# Side-chain preferences of a nanobody against a DUF664 domain-containing protein

A helical arginine is the most distinctive residue of this site, offering the starting nanobody both a charge to pair with and a long side chain to lean against. It belongs to the target, a DUF664 domain-containing protein from Chloroflexota. All structures and effects on binding described here come from computational prediction, and none from laboratory measurement.

Target sequence: MISSDVLTTLFQHHVWANLQIVEACRALTAEQLAYSKVWAYGSIFVTLQHITRAEQGYFSRISTGKRRVRPENEPDMTLGEIADSLRATGAGLIEWAHKIKAEDTVQIEWDNGELRPMPTALLFVQVIEHAHEHREQIKAMLTELGIEPPDLQGWAYFERVY

Starting nanobody sequence: ELQLVESGGGLVQAGGSLTVSCAASGDTISGYAMGWSRQAPGKERELVAEIISADLILYADTVKGRFTISRDNAKNTLYLQMNSLKPEDTAMYYCAAFRVLGGGGPEVHWGQGTQVTVSG

This is the structural model for those sequences.
């Protein structure tokens, strides 16, 4: 039986949910992956890649205090690369959630270019909330395509993992 | 740099059991998410089992209840215990390790694979 504290459980669910939504997209055609709506961040694929790249950036700030620098015109990831990245950053997030203390801050570059301290805990909140919002957009687009989206709630997590 | 070498594959009869191992060198496995994937001839590589953290272990539906993934950090080794084997489990089994260091992109390490063949 798996037993984890609340903080660990939150990020374990986060990692699982990300991997489940990628798995749900594996069978999609290129046309379905390109499906998009004006209310969404972008297409299903673009939104998956965005979740992934954002998490890389959040984890970079958490683990090093610095923004991840990306080359211009970075090539698109494959779904396999997306899953691999989410496994790696997900494992890192679970580990680092236990390394932070209430007083810990990260230096964030604000709109005016100045570095300002932000509580590290807020980046962990952003990781969860950002991915959840975009996964819901992907689920809605899957529904419009006639594809049953995965259940990503805590009850489904319990059934799959415990 | 982390290097992964699988072993323990072989020929086994349907209904039998087999354990495959993935020995790591050049780094410790404790900092990595790890897993097993398999590829049968003419098919895409599929995830079999993975350990994302000590308490987050995921299995493909096709192997859940029959296969058990485990790791021994002291021996720097990942294992896959396969029970109730079926001919459909015949494949090359690959070990993989995943990590992100220092805000870089993901590091992905694969072994060369070990063949498991299940016959009637």
């Amino acid at each position: 039986m798996i037993s984890s504290d609340v903080l660990t459980t939150l990020f374990q669910h986060h990692v699982w949910a990300n991997l489940q939504i990628v798995e749900a997209c594996r069978a999609l055609t290129a046309e379905q992956l390109a499906y998009s709506k004006v209310w969404a961040y972008g297409s299903i694929f673009v939104t998956l890649q965005h979740i992934t790249r954002a998490e890389q950036g959040y984890f970079s700030r958490i683990s090093t205090g610095k923004r991840r620098v990306r080359p211009e015109n970075e090539p698109d990831m494959t779904l396999g690369e997306i899953a691999d990245s989410l496994r790696a950053t997900g494992a890192g997030l679970i580990e680092w959630a236990h390394k932070i203390k209430a007083e810990d801050t990260v230096q964030i570059e604000w709109d005016n270019g100045e570095l300002r301290p932000m509580p590290t805990a807020l980046l962990f909140v952003q990781v969860i909330e950002h991915a959840h919002e975009h996964r819901e957009q992907i689920k809605a687009m899957l529904t419009e395509l006639g594809i049953e989206p995965p259940d990503l709630q805590g009850w489904a997590y319990f059934e799959r993992v415990y | 740099e982390l290097q992964l070498v699988e072993s323990g594959g072989g020929l086994v009869q349907a209904g039998g059991s087999l354990t495959v191992s993935c020995a790591a060198s050049g780094d410790t496995i404790s900092g990595y998410a790890m897993g097993w994937s398999r590829q049968a001839p003419g098919k895409e590589r599929e995830l079999v089992a993975e350990i994302i953290s000590a308490d987050l272990i995921l299995y493909a539906d096709t192997v859940k209840g029959r296969f058990t993934i485990s790791r021994d950090n002291a021996k720097n080794t990942l294992y896959l215990q396969m029970n109730s084997l079926k001919p459909e489990d015949t494949a090359m089994y690959y070990c993989a390790a995943f990590r992100v260091l220092g805000g870089g992109g993901p590091e992905v390490h694969w072994g060369q694979g070990t063949q498991v063949t299940v016959s009637g």

Residues are numbered sequentially along each chain, without an antibody numbering scheme. The arginine, target R87, forms a salt bridge with binder E50 and touches binder I52 and F98. On one side of it, the nanobody's CDR2 loop covers target Q12, V15 and W16, while framework residues D61 and K64 meet target R160. On the other, CDR3 lies along the target helix from D84 to T89 and reaches target F59. Each variant is made from the best design so far and compared with it.

(1) The edit L58V shortens a CDR2 leucine that rests against target W16. The predicted outcome for binding is a decline, so leucine stays. Valine makes no lasting contact with the target, which suggests that it is too short to reach the tryptophan ring and share its nonpolar surface.

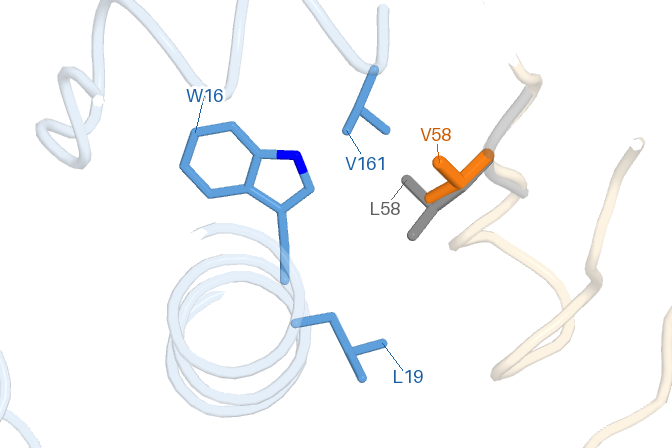
Binder edit L58V, with the old side chain in gray, the new one in orange, and target W16, L19 and V161 in blue. Each close-up shows one of several predicted models, with close polar atoms joined by dashes; only those that persist from model to model count as bonds in the text.

(2) G31T adds a side chain to a CDR1 glycine that has no persistent target contact. The modeled complex suggests that binding hardly changes, and the edit is set aside. Threonine finds no partner either, and although binder I52 loses touch with target V15, that loss appears to cost little.

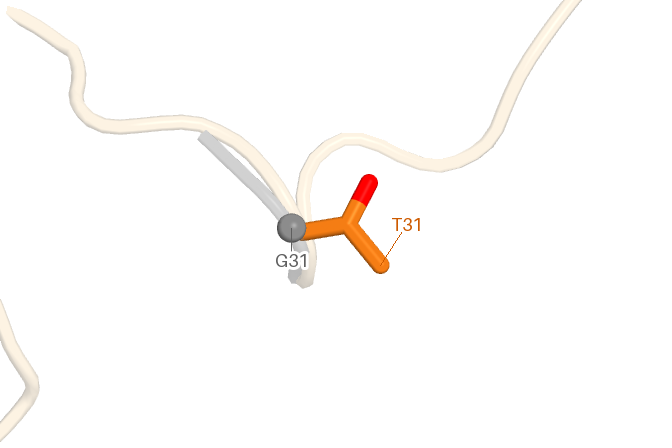
Binder edit G31T, with no target residue close enough to be drawn.

(3) S53R replaces a CDR2 serine that hydrogen-bonds to target Q12 and touches target I94. The variant's predicted grip is looser than before, and serine is retained. Arginine lies against target A91 and I94 and forms a salt bridge with target E95, but the bond to Q12 disappears, as does the contact of binder I52 with target R87. The new charge pair probably fails to repay the loss of a compact polar fit.

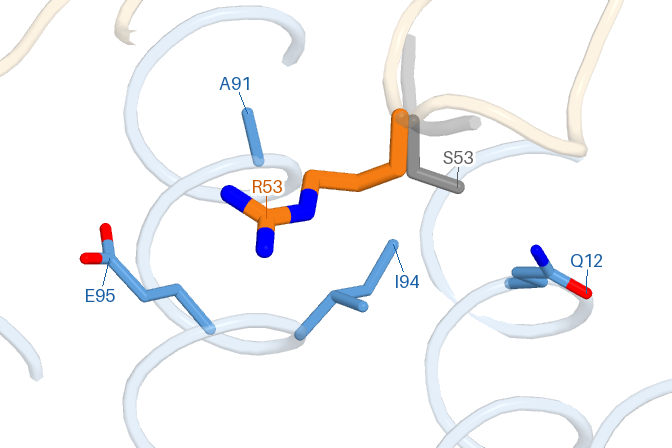
Binder edit S53R beside target Q12, A91, I94 and E95.

(4) P106G removes a CDR3 proline that sits against target S85. Swapped into the best design so far, it severely impairs predicted binding and is dropped. The nanobody can no longer be placed reliably on the target, so new contacts cannot be read. Proline restricts the backbone whereas glycine frees it, and the loop may depend on that restraint.

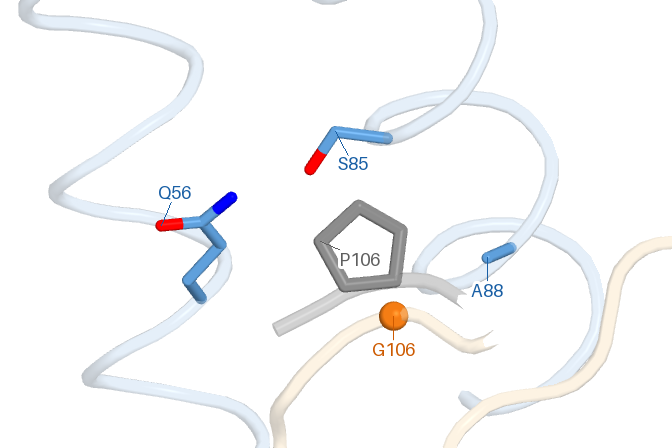
Binder edit P106G with target Q56, S85 and A88.

(5) F98E puts a carboxylate in place of the CDR3 ring that lies over target D84, R87 and A88. Against the best design so far, the variant is predicted to bind far more weakly, and it is discarded. No dependable bound arrangement emerges. Although glutamate could in principle pair with R87, it gives up a broad aromatic surface and may be repelled by D84.

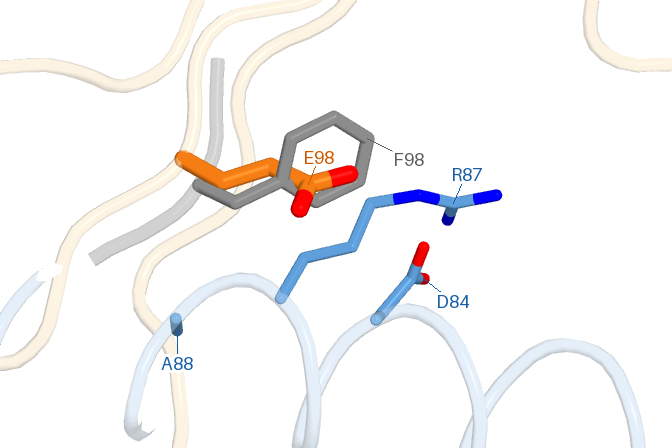
Binder edit F98E with target D84, R87 and A88.

(6) F98W exchanges the same phenylalanine, over target D84, R87 and A88, for tryptophan. With this edit, the best design so far is expected to be outperformed by a wide margin, and F98W is carried forward. Tryptophan keeps those contacts and adds a hydrogen bond to D84, while binder I52 parts from target V15. The likely advantage is that indole combines a wider flat face with an NH donor, which suits an acidic neighbor as glutamate would not.

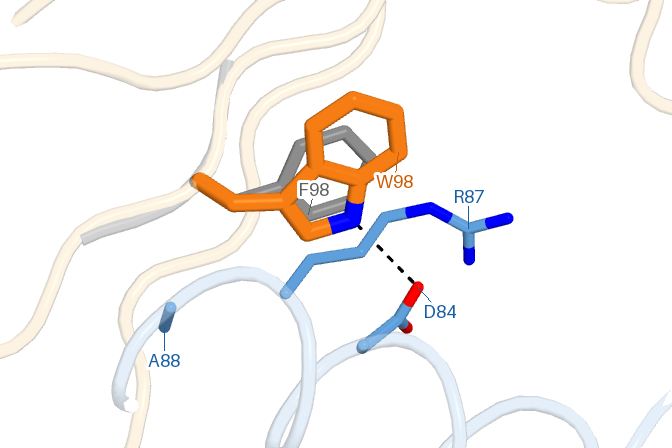
Binder edit F98W with target D84, R87 and A88.

(7) I57V trims a CDR2 isoleucine that does not consistently touch the target. The computed outcome for binding is essentially no change, and isoleucine remains. Valine is equally uninvolved, so the missing methyl group probably matters little, even though the binder residues on either side belong to the interface.

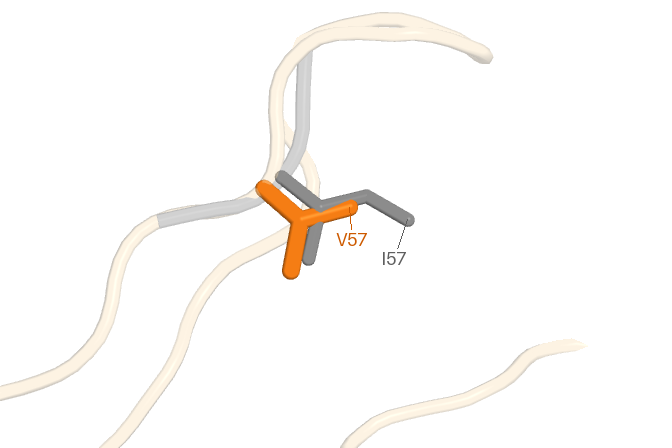
Binder edit I57V, with no target residue near enough to be shown.

(8) A54M lengthens a CDR2 alanine that lacks a regular partner on the target. The modeled complex indicates about the same binding, and the edit is not kept. Methionine gains no stable contact of its own. Its neighbor, binder D55, comes against target I2, without evident benefit.

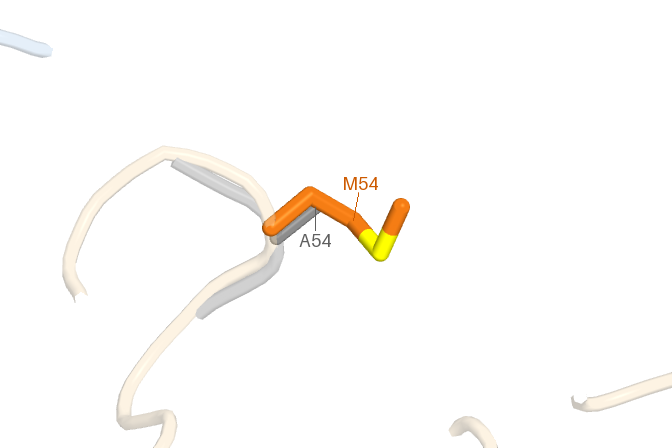
Binder edit A54M, with no target residue within drawing range.

(9) L58I substitutes an isomer for the CDR2 leucine beside target W16. The predicted grip is neither appreciably tighter nor looser, so leucine stays. Isoleucine preserves the W16 contact, and binder I52 regains target V15. Read alongside L58V, this suggests that reaching the tryptophan matters more than where the side chain branches.

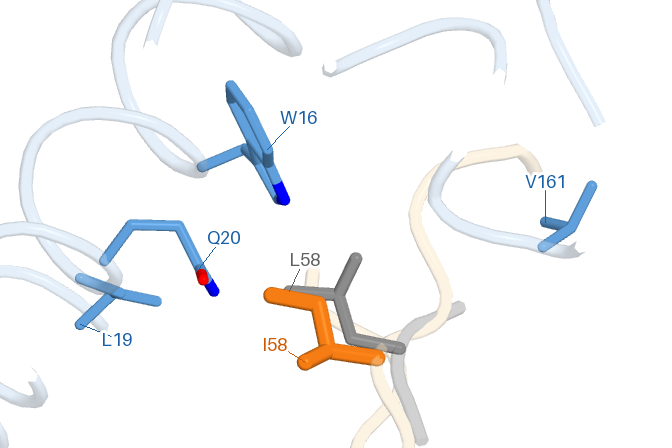
Binder edit L58I near target W16, L19, Q20 and V161.

(10) P106Q places a flexible amide where the CDR3 proline meets target S85. Introduced into the best design so far, it impairs modeled binding and is rejected. Glutamine nevertheless touches target D84 and S85 and hydrogen-bonds to the S85 backbone. Both replacements at this position are consistent with proline shaping the loop, glutamine perhaps costing less than glycine because it allows the backbone less freedom.

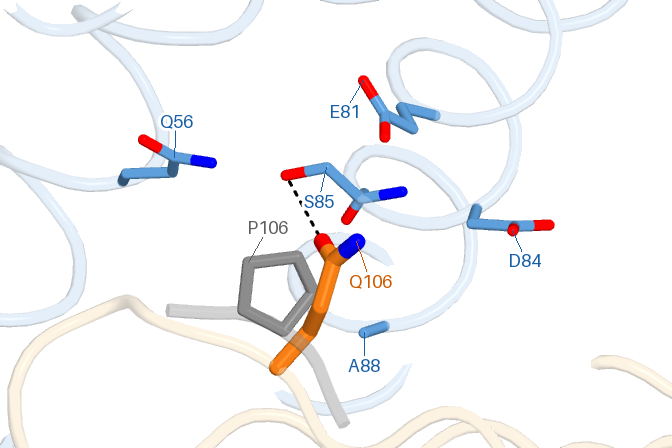
Binder edit P106Q with target Q56, E81, D84, S85 and A88.

(11) V108H brings an imidazole ring to the CDR3 position where valine abuts target D84. Relative to the best design so far, the variant is computed to bind much more weakly, and valine is kept. Histidine still touches D84, and binder D55 picks up target I2, so the contacts do not explain the drop. A larger, more polar residue may be hard to accommodate here.

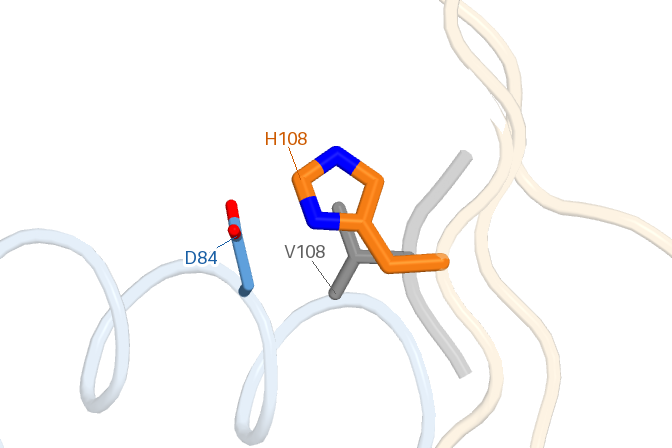
Binder edit V108H beside target D84.

(12) V108N changes that valine, still next to target D84, to asparagine. If the edit goes ahead, the best design so far is expected to remain the better binder, so it is not adopted. Asparagine also maintains the D84 contact. Since both polar replacements fare worse, and the bulkier one more so, a compact nonpolar residue seems preferred despite the acidic neighbor, perhaps because it supports the binder's own conformation.

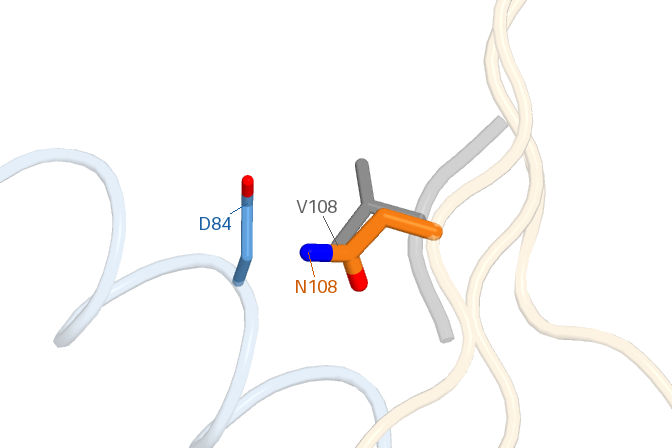
Binder edit V108N beside target D84.

(13) I52L moves the branch point of a CDR2 residue now in contact with target R87 and A91. The predicted outcome for binding is little or no change, and isoleucine is retained. Leucine keeps R87 and trades A91 for target V15, while binder L56 loses V15. Nonpolar contact appears to be redistributed with no net gain.

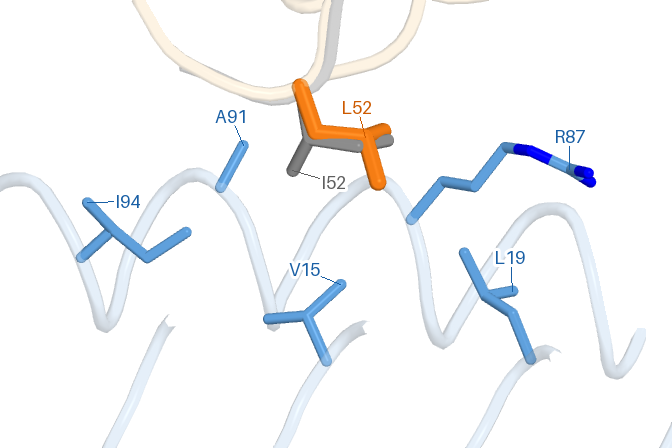
Binder edit I52L among target V15, L19, R87, A91 and I94.

(14) V100L enlarges the CDR3 valine nestled against target F59, A88 and T89. The modeled complex suggests that binding loosens greatly, and the edit is discarded. Leucine retains these partners and also reaches target Q56, so lost contacts cannot account for the result. The space may fit valine closely enough that a longer side chain strains the loop.

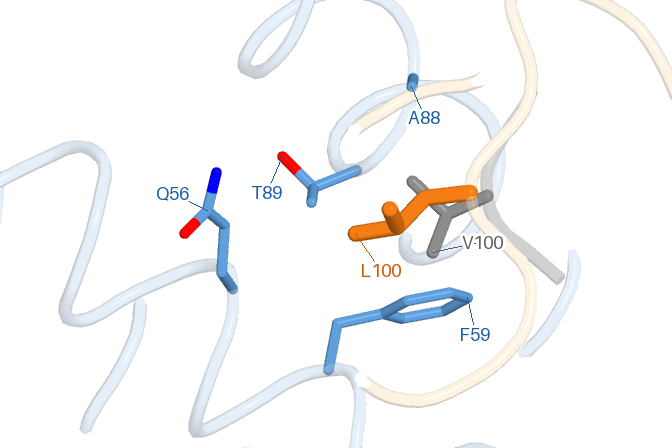
Binder edit V100L with target Q56, F59, A88 and T89.

(15) D55G removes a CDR2 aspartate that touches target I2 and hydrogen-bonds to target S4 in the starting design, but by now only grazes target S3 and Q12. The predicted grip is tighter than before, and D55G is carried forward with F98W. Glycine lightly brushes target I2, S4, Q12, Y157 and V161. Elsewhere, binder R99 gains a salt bridge with target E95 and binder P106 reaches target Q56. Binder I52 leaves target A91, and binder E50 loses its close packing against target R87 while keeping the salt bridge. Shedding a poorly paired charge, or freeing the backbone, may let the nanobody settle more favorably.

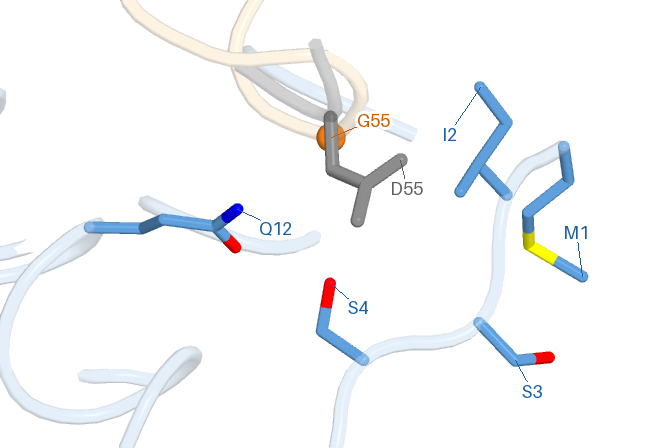
Binder edit D55G near target M1, I2, S3, S4 and Q12.

(16) G102P puts proline at a CDR3 glycine with no sustained target contact. Placed in the best design so far, it does not appreciably alter predicted binding, and glycine stays. Proline meets target S63 and W96, binder L47 and E50 settle against target R87, and binder I52 recovers target A91. The salt bridge from binder R99 to target E95 is lost, however, and the gains and the loss may cancel.

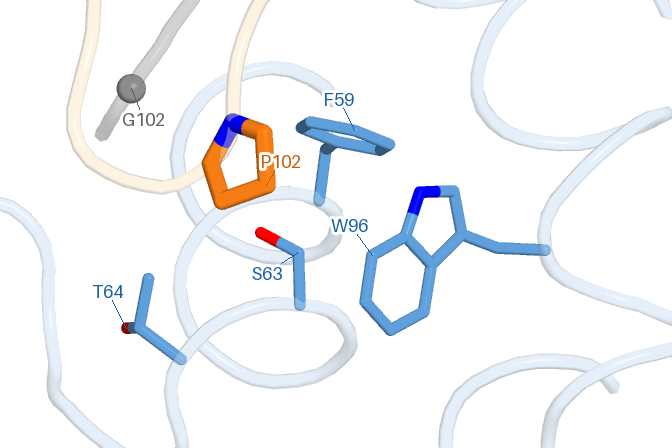
Binder edit G102P with target F59, S63, T64 and W96.

(17) E107V replaces a CDR3 glutamate that only skims target A88. This variant and the best design so far are predicted to bind about equally, so the edit is left out. Valine has no enduring contact, which suggests that the charge here contributes little to recognition.

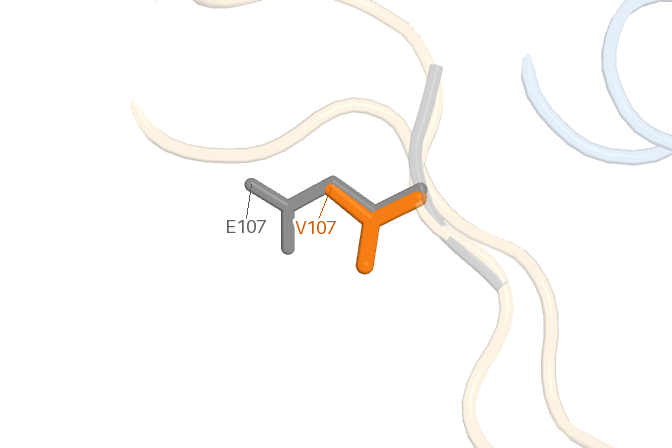
Binder edit E107V, with no target residue close enough to appear.

(18) L56F introduces an aromatic ring where a CDR2 leucine lies among target Q12, V15, Y157 and V161. Should the edit go ahead, the best design so far is expected to be the stronger binder, and leucine is kept. Phenylalanine exchanges V161 for target I94, while binder S53 loses target Q12 and I94 and binder L58 loses target W16. Binder L47 and E50 gain contact with target R87, and binder I52 with target A91, apparently without compensating. The ring probably displaces its CDR2 neighbors from their partners.

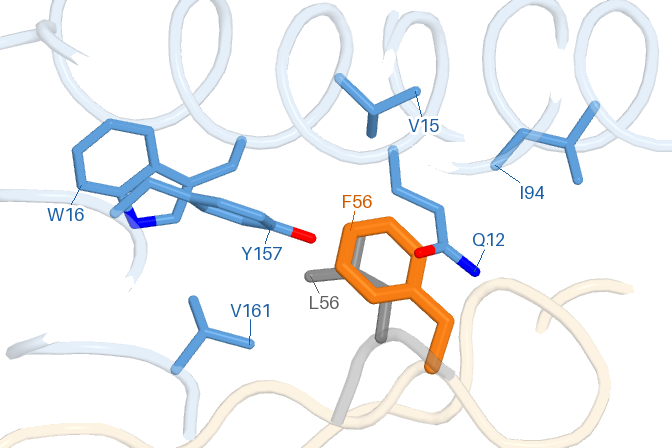
Binder edit L56F among target Q12, V15, W16, I94, Y157 and V161.

The best design overall is D55G/F98W. It is predicted to bind far better than the starting nanobody, and its interface is modeled with confidence.

Final sequence: ELQLVESGGGLVQAGGSLTVSCAASGDTISGYAMGWSRQAPGKERELVAEIISAGLILYADTVKGRFTISRDNAKNTLYLQMNSLKPEDTAMYYCAAWRVLGGGGPEVHWGQGTQVTVSG

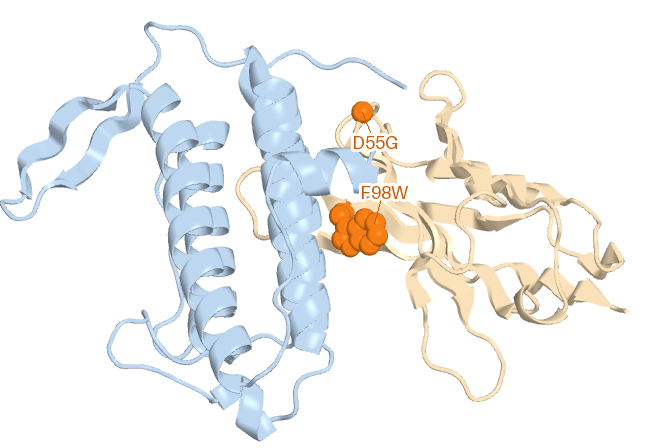
The whole final complex, with the target in pale blue, the binder in pale orange and the D55G/F98W positions as orange spheres.

In CDR3, the predictions favor a large aromatic residue at binder position 98, with tryptophan covering target D84, R87 and A88 and hydrogen-bonding to D84. Around it they favor compact side chains: valine at 100 against target F59, A88 and T89, proline at 106 against target Q56 and S85, and valine at 108 beside target D84.

In CDR2, they favor serine at 53 to bond with target Q12, glycine over aspartate at 55, and leucine over phenylalanine at 56. Either leucine or isoleucine serves at 52, and likewise at 58, where the side chain should reach target W16. Salt bridges from binder E50, D61 and R99 to target R87, R160 and E95, respectively, complete the modeled interface, together with a hydrogen bond from binder K64 to the R160 backbone, although no variant tests these binder residues directly.

The predictions argue against glutamate at binder position 98, extra bulk at 53, 56 or 100, a shorter residue at 58, polar residues at 108 and loss of the proline at 106. The edits tried at 31, 54, 57, 102 and 107 make little difference. Added contacts alone are a poor guide on this helical surface, where the predictions favor side chains that fit the available space and leave their neighbors engaged.